Antibody variants against protein vraC

The target is Staphylococcus protein vraC: MQYYLKDGEERRTVTFQESDVQKYCLLFNIEFNGHVPTLMCAKLWPEFEIYKSFVKETLILKETYIKEINKLVTNEEYSAILRKISEKIIKNIVKYRYSLEINKNNYKCIYIEQEFIEVKR

The starting antibody Fv, with VH and VL each numbered sequentially: VH: QVQLVQSGAEVKKPGASVKVSCKASGYDFEDSAIEWVRQAPRQGLEWMGEIVLFNGNIRLNQKFKDRVTMTRDTSTSTVYMELSSLRSEDTAVYYCARTLGFISMGYWGQGTLVTVSS VL: DIVMTQTPLSLSVTPGQPASISCRSSQSLRPPSFFNSIYWYLHKPGQPPQLLIYEISNRFSGVPDRFSGSGSGTDFTLKISRVEAEDVGVYYCMQENIRSFTFGGGTKVEIK

Predicted structure:
Amino acid sequence: MQYYLKDGEERRTVTFQESDVQKYCLLFNIEFNGHVPTLMCAKLWPEFEIYKSFVKETLILKETYIKEINKLVTNEEYSAILRKISEKIIKNIVKYRYSLEINKNNYKCIYIEQEFIEVKR
Amino acid sequence: QVQLVQSGAEVKKPGASVKVSCKASGYDFEDSAIEWVRQAPRQGLEWMGEIVLFNGNIRLNQKFKDRVTMTRDTSTSTVYMELSSLRSEDTAVYYCARTLGFISMGYWGQGTLVTVSS
Amino acid sequence: DIVMTQTPLSLSVTPGQPASISCRSSQSLRPPSFFNSIYWYLHKPGQPPQLLIYEISNRFSGVPDRFSGSGSGTDFTLKISRVEAEDVGVYYCMQENIRSFTFGGGTKVEIK
Repeated sequence: MQYYLKDGEERRTVTFQESDVQKYCLLFNIEFNGHVPTLMCAKLWPEFEIYKSFVKETLILKETYIKEINKLVTNEEYSAILRKISEKIIKNIVKYRYSLEINKNNYKCIYIEQEFIEVKR
Repeated sequence: QVQLVQSGAEVKKPGASVKVSCKASGYDFEDSAIEWVRQAPRQGLEWMGEIVLFNGNIRLNQKFKDRVTMTRDTSTSTVYMELSSLRSEDTAVYYCARTLGFISMGYWGQGTLVTVSS
Repeated sequence: DIVMTQTPLSLSVTPGQPASISCRSSQSLRPPSFFNSIYWYLHKPGQPPQLLIYEISNRFSGVPDRFSGSGSGTDFTLKISRVEAEDVGVYYCMQENIRSFTFGGGTKVEIK
């Protein structure tokens, strides 16, 4: 059985400012080398309208999957695409999947997928 | 000109290990990932795993995760794949292939025949 | 695990005639992306595999325009509009997904 998701994707142009990346690296004791730490991509999610309308306190982040093929460099422009992948209801549990894909021109860079669950009474 | 040049053919006994090298040239080595694919006699292609070259991260086909090690030497632009505890069914041609940009496995090495026999 | 099923297993073609190879995935592509798509490769005797089609329908550099790819969901097709002698070999589809690469079982193309 195929599911058709009605939620679209949301595309944004993003840049990781060097000063912001340096602050992040200092906070987490990561050596700054001109590259963007992969987990810093988590700060992008709240900037998306699809995510803002989805997030609520009853959601539990169950799983995060990351595939990184190419590095992200500070002060460069990237295309970030957030998609709702699926929503499945199994008894009293709703499982949601969202993906964030970050690319530059001819380069695929990072893919992040998160599974959230909501337990309904 | 993008080239992937692999080490030469190997003959091994069961239980041994083999280490195949793949030297890349003609592009920025660290901008890519290297995939390893094998083909046993009269069989199809089988993806074994990948190594991402700027950070060394590895992903493996679960079938091989206990027997495959991948490493890189950025100073020589060379990737290594080591398969341990060899069995006769590991007899195959082993290929390295480059994943870069939007294109997965766009350029391939010439292949390395590994023969496992008693 | 993803399973890629190719049909037919072999194909004998008169030179100049069209050929069509089908590939079915056990898992649908969730919105196609740079990280989740279909590729086609040709493995000629004595040579390494060579890329023909990436991202479902894009011809790789140097690939003749007689090769075309199409499909969506679980069903994908490679077409050769006019088979030539140099097209002999085994054709593989491959699905890239986030965790792995999975090849189909192959389709052997021969000249009659």

Every structure here, and every gain, loss or unchanged result, is a computational estimate rather than a measurement.

Problem: VH N55T, in CDR-H2: good idea or bad idea for binding?

Solution: Bad idea; predicted binding drops sharply. VH N55 hydrogen-bonds to target E68, and the variant cannot be placed reliably on the target. Threonine is also polar, but may be too short to make that bond.

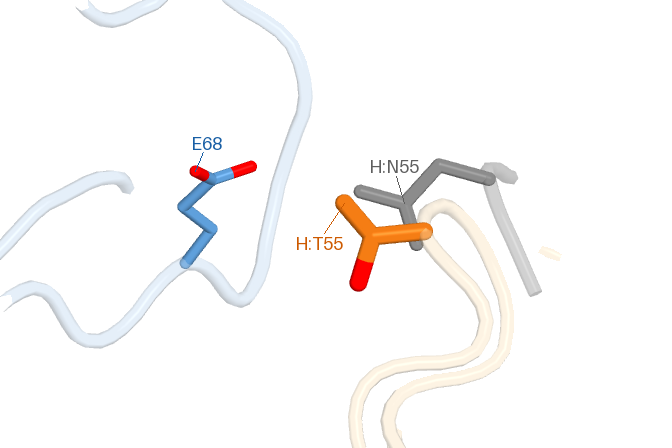
VH N55T beside target E68, with the old side chain in gray, the new in orange and the target in blue. Throughout, dashed lines are the polar contacts of just the one model drawn; only those that persist from model to model count as bonds in the text.

Problem: Does the variant combining VH F54S and VL F101R improve binding?

Solution: No, it is a large predicted regression. VH F54, in CDR-H2, rests against target E68, I69, N70 and K71, whereas VL F101, in CDR-L3, has no steady contact. No dependable complex emerges. Losing the VH ring is a plausible cause, but either edit could be responsible.

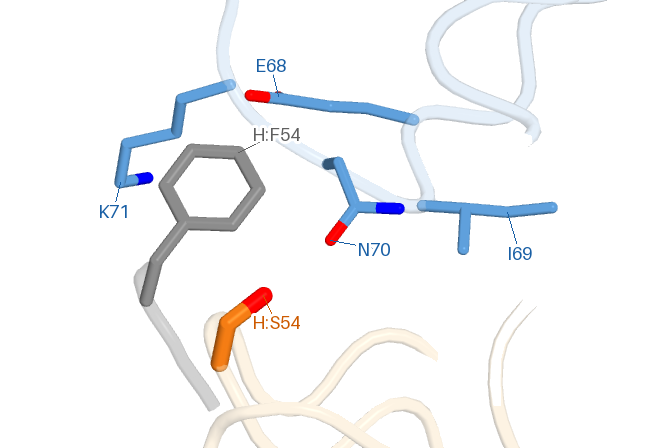
VH F54S with target E68, I69, N70 and K71.

Problem: What is the impact of VH T99R with VH S104R, both in CDR-H3, on binding strength?

Solution: Computed binding strength decreases greatly. VH T99 grazes target K108, and VH S104 hydrogen-bonds to it. The variant's placement is uncertain, but two bulky, positive arginines would probably crowd and repel that lysine.

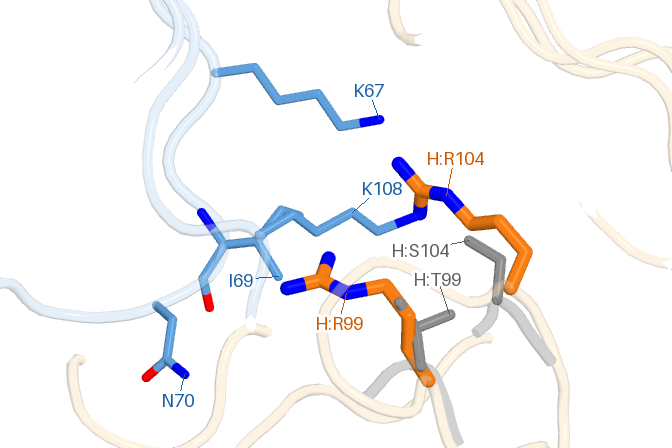
VH T99R and S104R, overlaid on the earlier pose, with target K67, I69, N70 and K108.

Problem: Should VL P32D, in CDR-L1, be considered a gain-of-binding variant?

Solution: No, it is predicted to lose binding. VL P32 only brushes target R83. Aspartate could in principle pair with that arginine, but no reliable model shows this. Proline's rigidity may help shape the loop.

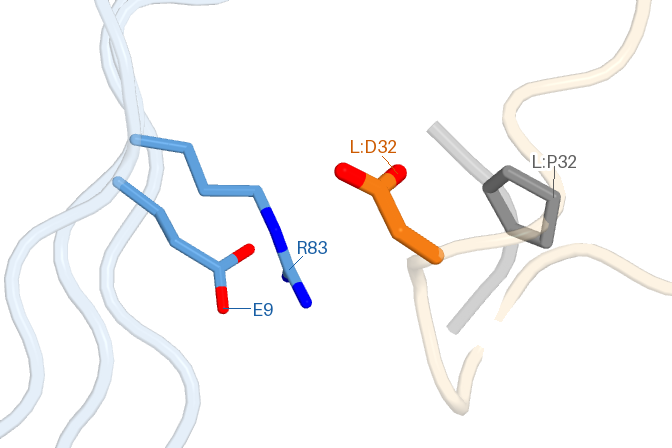
VL P32D, overlaid on the earlier pose, with target E9 and R83.

Problem: VL I98V, in CDR-L3: good idea or bad idea?

Solution: Good idea; predicted affinity rises, making this the best design so far. Valine, one carbon smaller, still lies against target Y65 and Y111. Its backbone keeps the hydrogen bond to target Y65, though not to K67. Elsewhere, VH A33 now meets target I69 and VL F35 meets target K67, so the smaller side chain may let the antibody settle closer.

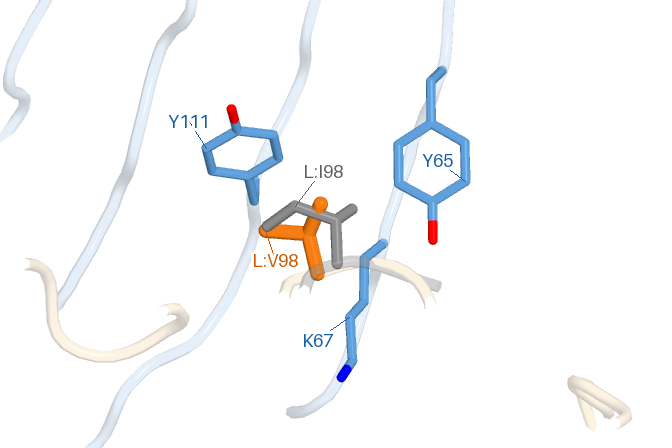
VL I98V with target Y65, K67 and Y111.

Problem: Does adding VH F102N, in CDR-H3, represent an improvement in binding?

Solution: Yes, a predicted improvement, and it joins VL I98V in the best design so far. The phenylalanine spreads across target N105, N106, Y107 and K108. Asparagine touches just N106 and preserves the backbone-to-backbone hydrogen bond with it, while VL F34 gains contact with the same target residue. A small amide may suit this largely polar patch better than a hydrophobic ring.

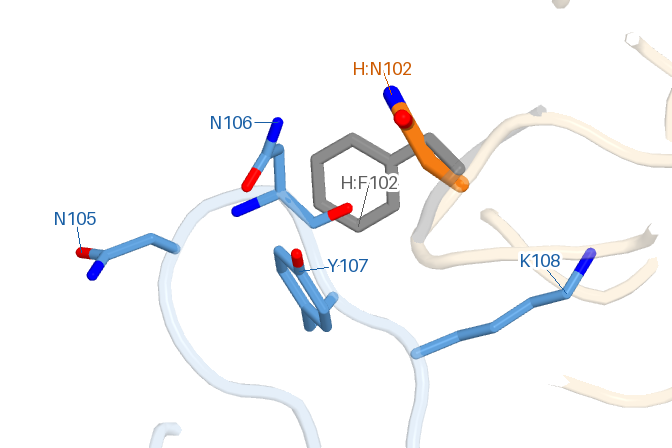
VH F102N with target N105, N106, Y107 and K108.

Problem: How does VL F35I, in CDR-L1, affect binding strength?

Solution: Modelled binding strength falls steeply. VL F35 nestles among target K67, I69, E101, K108, I110 and Y111, and isoleucine leaves no trustworthy bound arrangement. Being hydrophobic is apparently not enough: this site seems to need the ring's breadth.

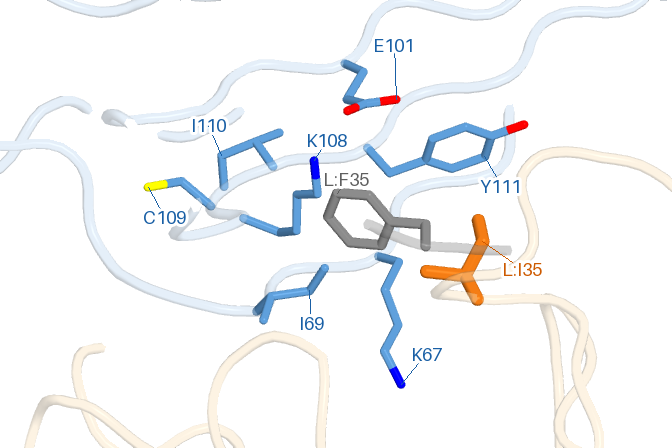
VL F35I with target K67, I69, E101, K108, I110 and Y111.

Problem: Is VH E50D, in CDR-H2, a gain-of-binding variant?

Solution: No, it loses predicted binding. The glutamate only skims target K67 and I69, while aspartate forms a salt bridge with K67, and VH N102 adds a hydrogen bond to the backbone of target N106. However, VH A33 leaves target I69 and VH R59 loses its hydrogen bond to the backbone of target I66. Those losses may outweigh the new bonds.

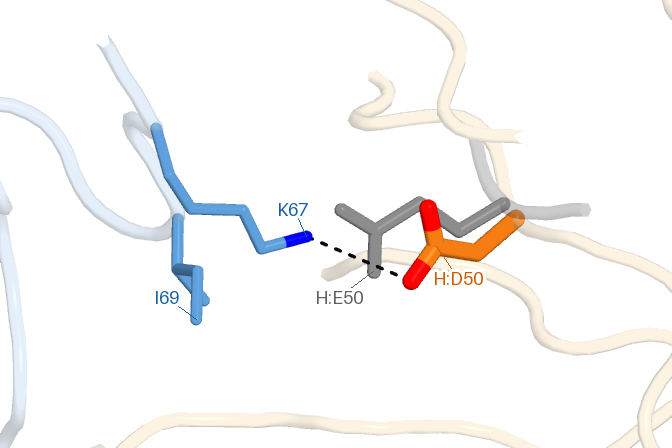
VH E50D with target K67 and I69.

Problem: VL E96Q, in CDR-L3: good or bad for binding?

Solution: Bad; expected binding drops a long way. VL E96 forms salt bridges with target K67 and K108, whereas glutamine manages only a hydrogen bond to K108. VH S104 also loses its bond to target K108, VH A33 parts from target I69, and VL F35 from target K67. Since the two side chains are similar in size, the negative charge is probably what counts.

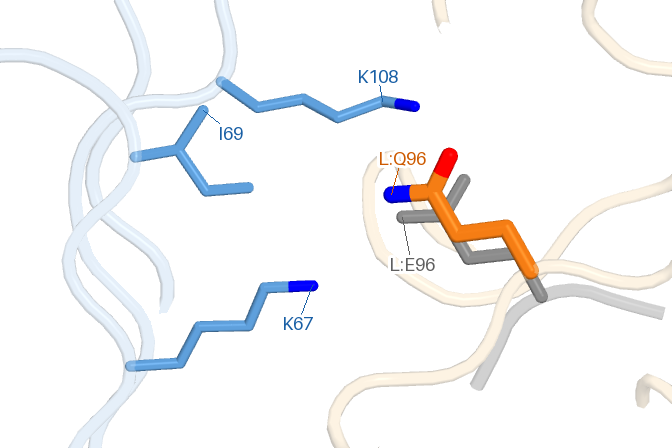
VL E96Q with target K67, I69 and K108.

Problem: Does the VH F54G variant improve binding to the target?

Solution: No, the prediction is a major regression. In the best design so far, this ring leans on target loop residues N70 and K71. With glycine, the model finds no convincing placement, perhaps because that surface is left uncovered and CDR-H2 becomes more flexible.

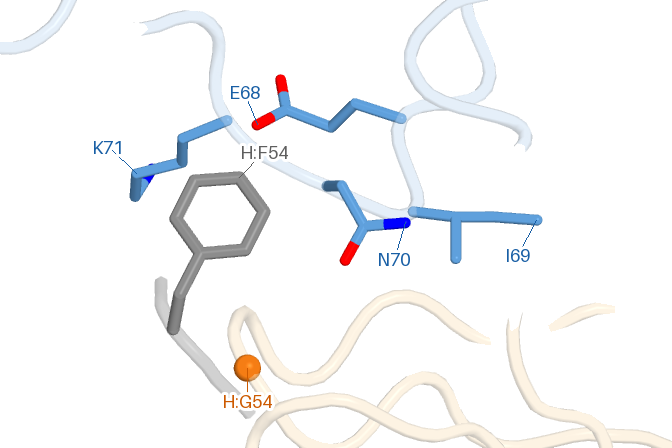
VH F54G with target E68, I69, N70 and K71.

Problem: What does VH F54E do to binding strength?

Solution: Predicted binding strength decreases sharply. Glutamate might pair with target K71, but could also be repelled by target E68, and the bound geometry is unresolved. Taken with the glycine and serine variants, this points to the missing ring as the likely shared problem.

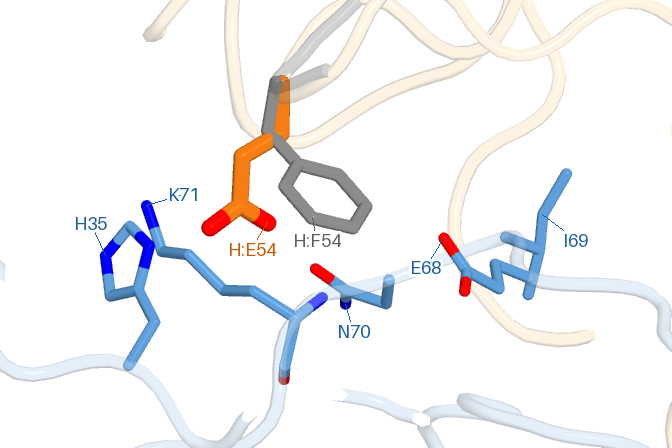
VH F54E, overlaid on the earlier pose, with target H35, E68, I69, N70 and K71.

Problem: Should VL F34Q, in CDR-L1, count as a gain-of-binding variant?

Solution: No, predicted binding is about the same, and the edit is not kept. The phenylalanine touches target N103, N106 and K108, and its backbone hydrogen-bonds to K108. Glutamine retains both interactions with target K108 and adds hydrogen bonds to the target backbone at N105 and K108. Polar bonds seem to offset the lost packing.

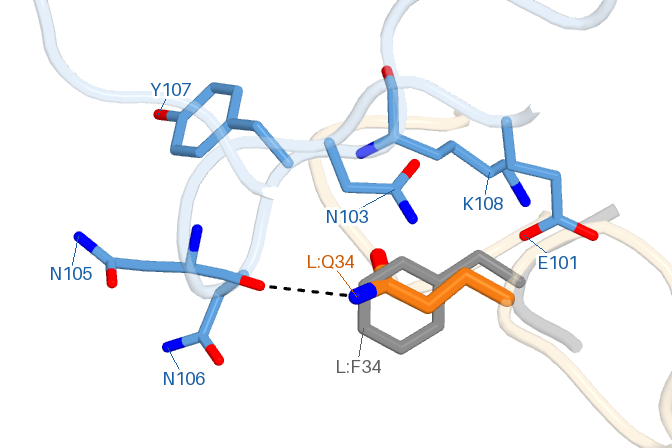
VL F34Q with target N103, N105, N106 and K108.

Problem: What is the impact of VH N102P on binding strength?

Solution: Computed binding strength decreases. Proline still touches target N106, but the backbone-to-backbone hydrogen bond disappears, plausibly because proline has no backbone NH and restricts the loop. VH A33 and VL F35 also lose target I69, and VH R59 loses its bond to target I66.

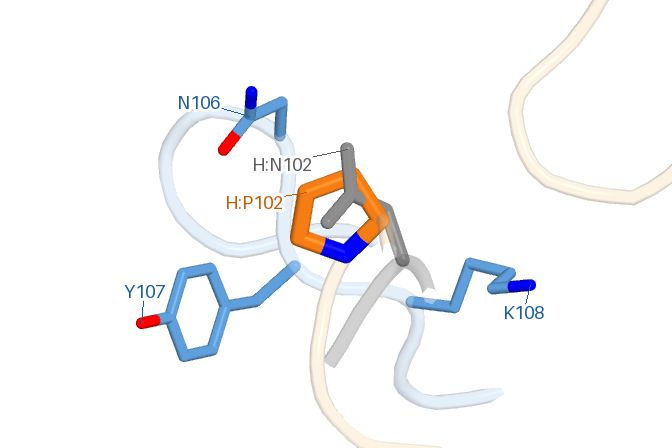
VH N102P with target N106, Y107 and K108.

Problem: VL R99V, in CDR-L3: good idea or bad idea?

Solution: Bad idea; modelled binding drops. Both side chains sit against target Y65, but only arginine forms a salt bridge with target E113. Losing that charge pair is the likely cost.

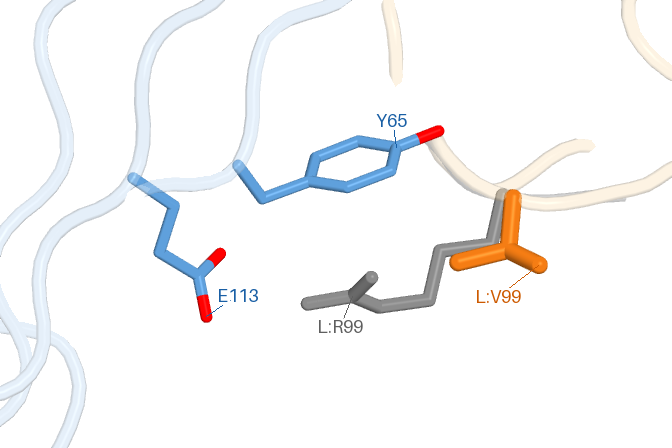
VL R99V with target Y65 and E113.

Problem: Does combining VH S32G, in CDR-H1, with VL F34A improve binding?

Solution: Yes, it is a large predicted improvement, and both edits are kept. VH S32 has no lasting contact, whereas the glycine's backbone hydrogen-bonds to target N70. VL A34 gives up target N103 and N106 but keeps its packing and backbone bond with K108. VH G101 and N102 gain hydrogen bonds to the backbone of target K108, and VH N102 reaches target Y107. In exchange, VH A33 and VL F35 leave target I69, and VL R99 loses its bridge to target E113. Smaller side chains may let CDR-H3 approach more closely, but neither edit can be credited alone.

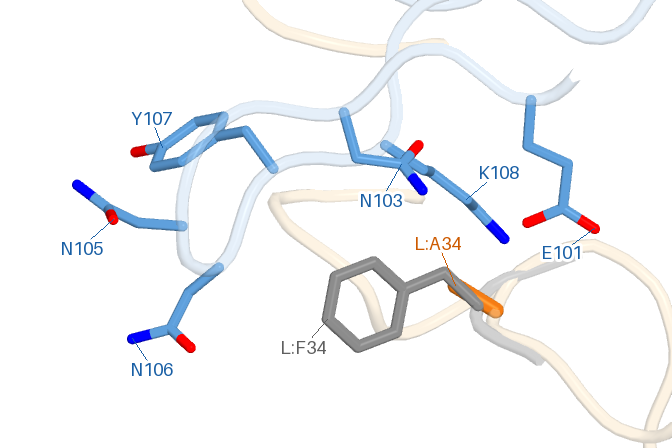
VL F34A with target N103, N106, Y107 and K108.

The best design overall carries VH S32G, VH F102N, VL F34A and VL I98V, and is predicted to bind far better than the start, with a confidently modelled interface: VH: QVQLVQSGAEVKKPGASVKVSCKASGYDFEDGAIEWVRQAPRQGLEWMGEIVLFNGNIRLNQKFKDRVTMTRDTSTSTVYMELSSLRSEDTAVYYCARTLGNISMGYWGQGTLVTVSS VL: DIVMTQTPLSLSVTPGQPASISCRSSQSLRPPSAFNSIYWYLHKPGQPPQLLIYEISNRFSGVPDRFSGSGSGTDFTLKISRVEAEDVGVYYCMQENVRSFTFGGGTKVEIK

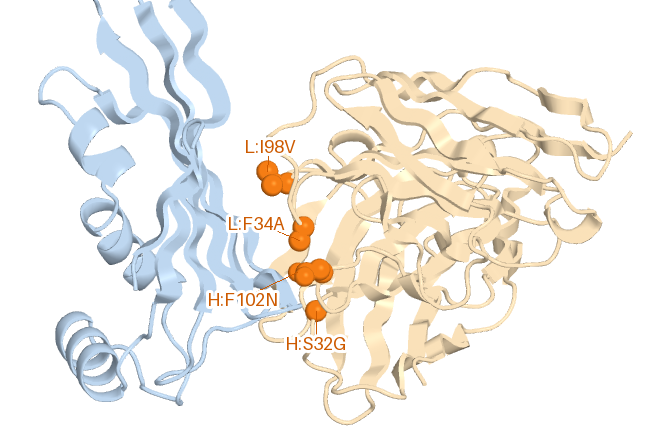
The final complex, with the target in pale blue, the antibody in pale orange and side chains that differ from the start as orange spheres.

Against vraC, the predictions favor a binder organized around target K67 and K108, with a negative charge at VL 96 to bridge both, a broad aromatic ring at VL 35, and probably a small polar residue at VH 104. Along target E68 to K71, they favor phenylalanine at VH 54 and asparagine at VH 55. Near target Y65, they prefer a compact valine at VL 98 and arginine at VL 99, which pairs with target E63 in the final model.

They also favor residues that allow backbone hydrogen bonds: asparagine at VH 102, and glycine at VH 32 together with alanine at VL 34. They argue against removing the rings at VH 54 or VL 35, neutralizing VL E96 or R99, crowding target K108 with arginines, shortening VH E50, putting proline at VH 102, or swapping VL P32 for aspartate.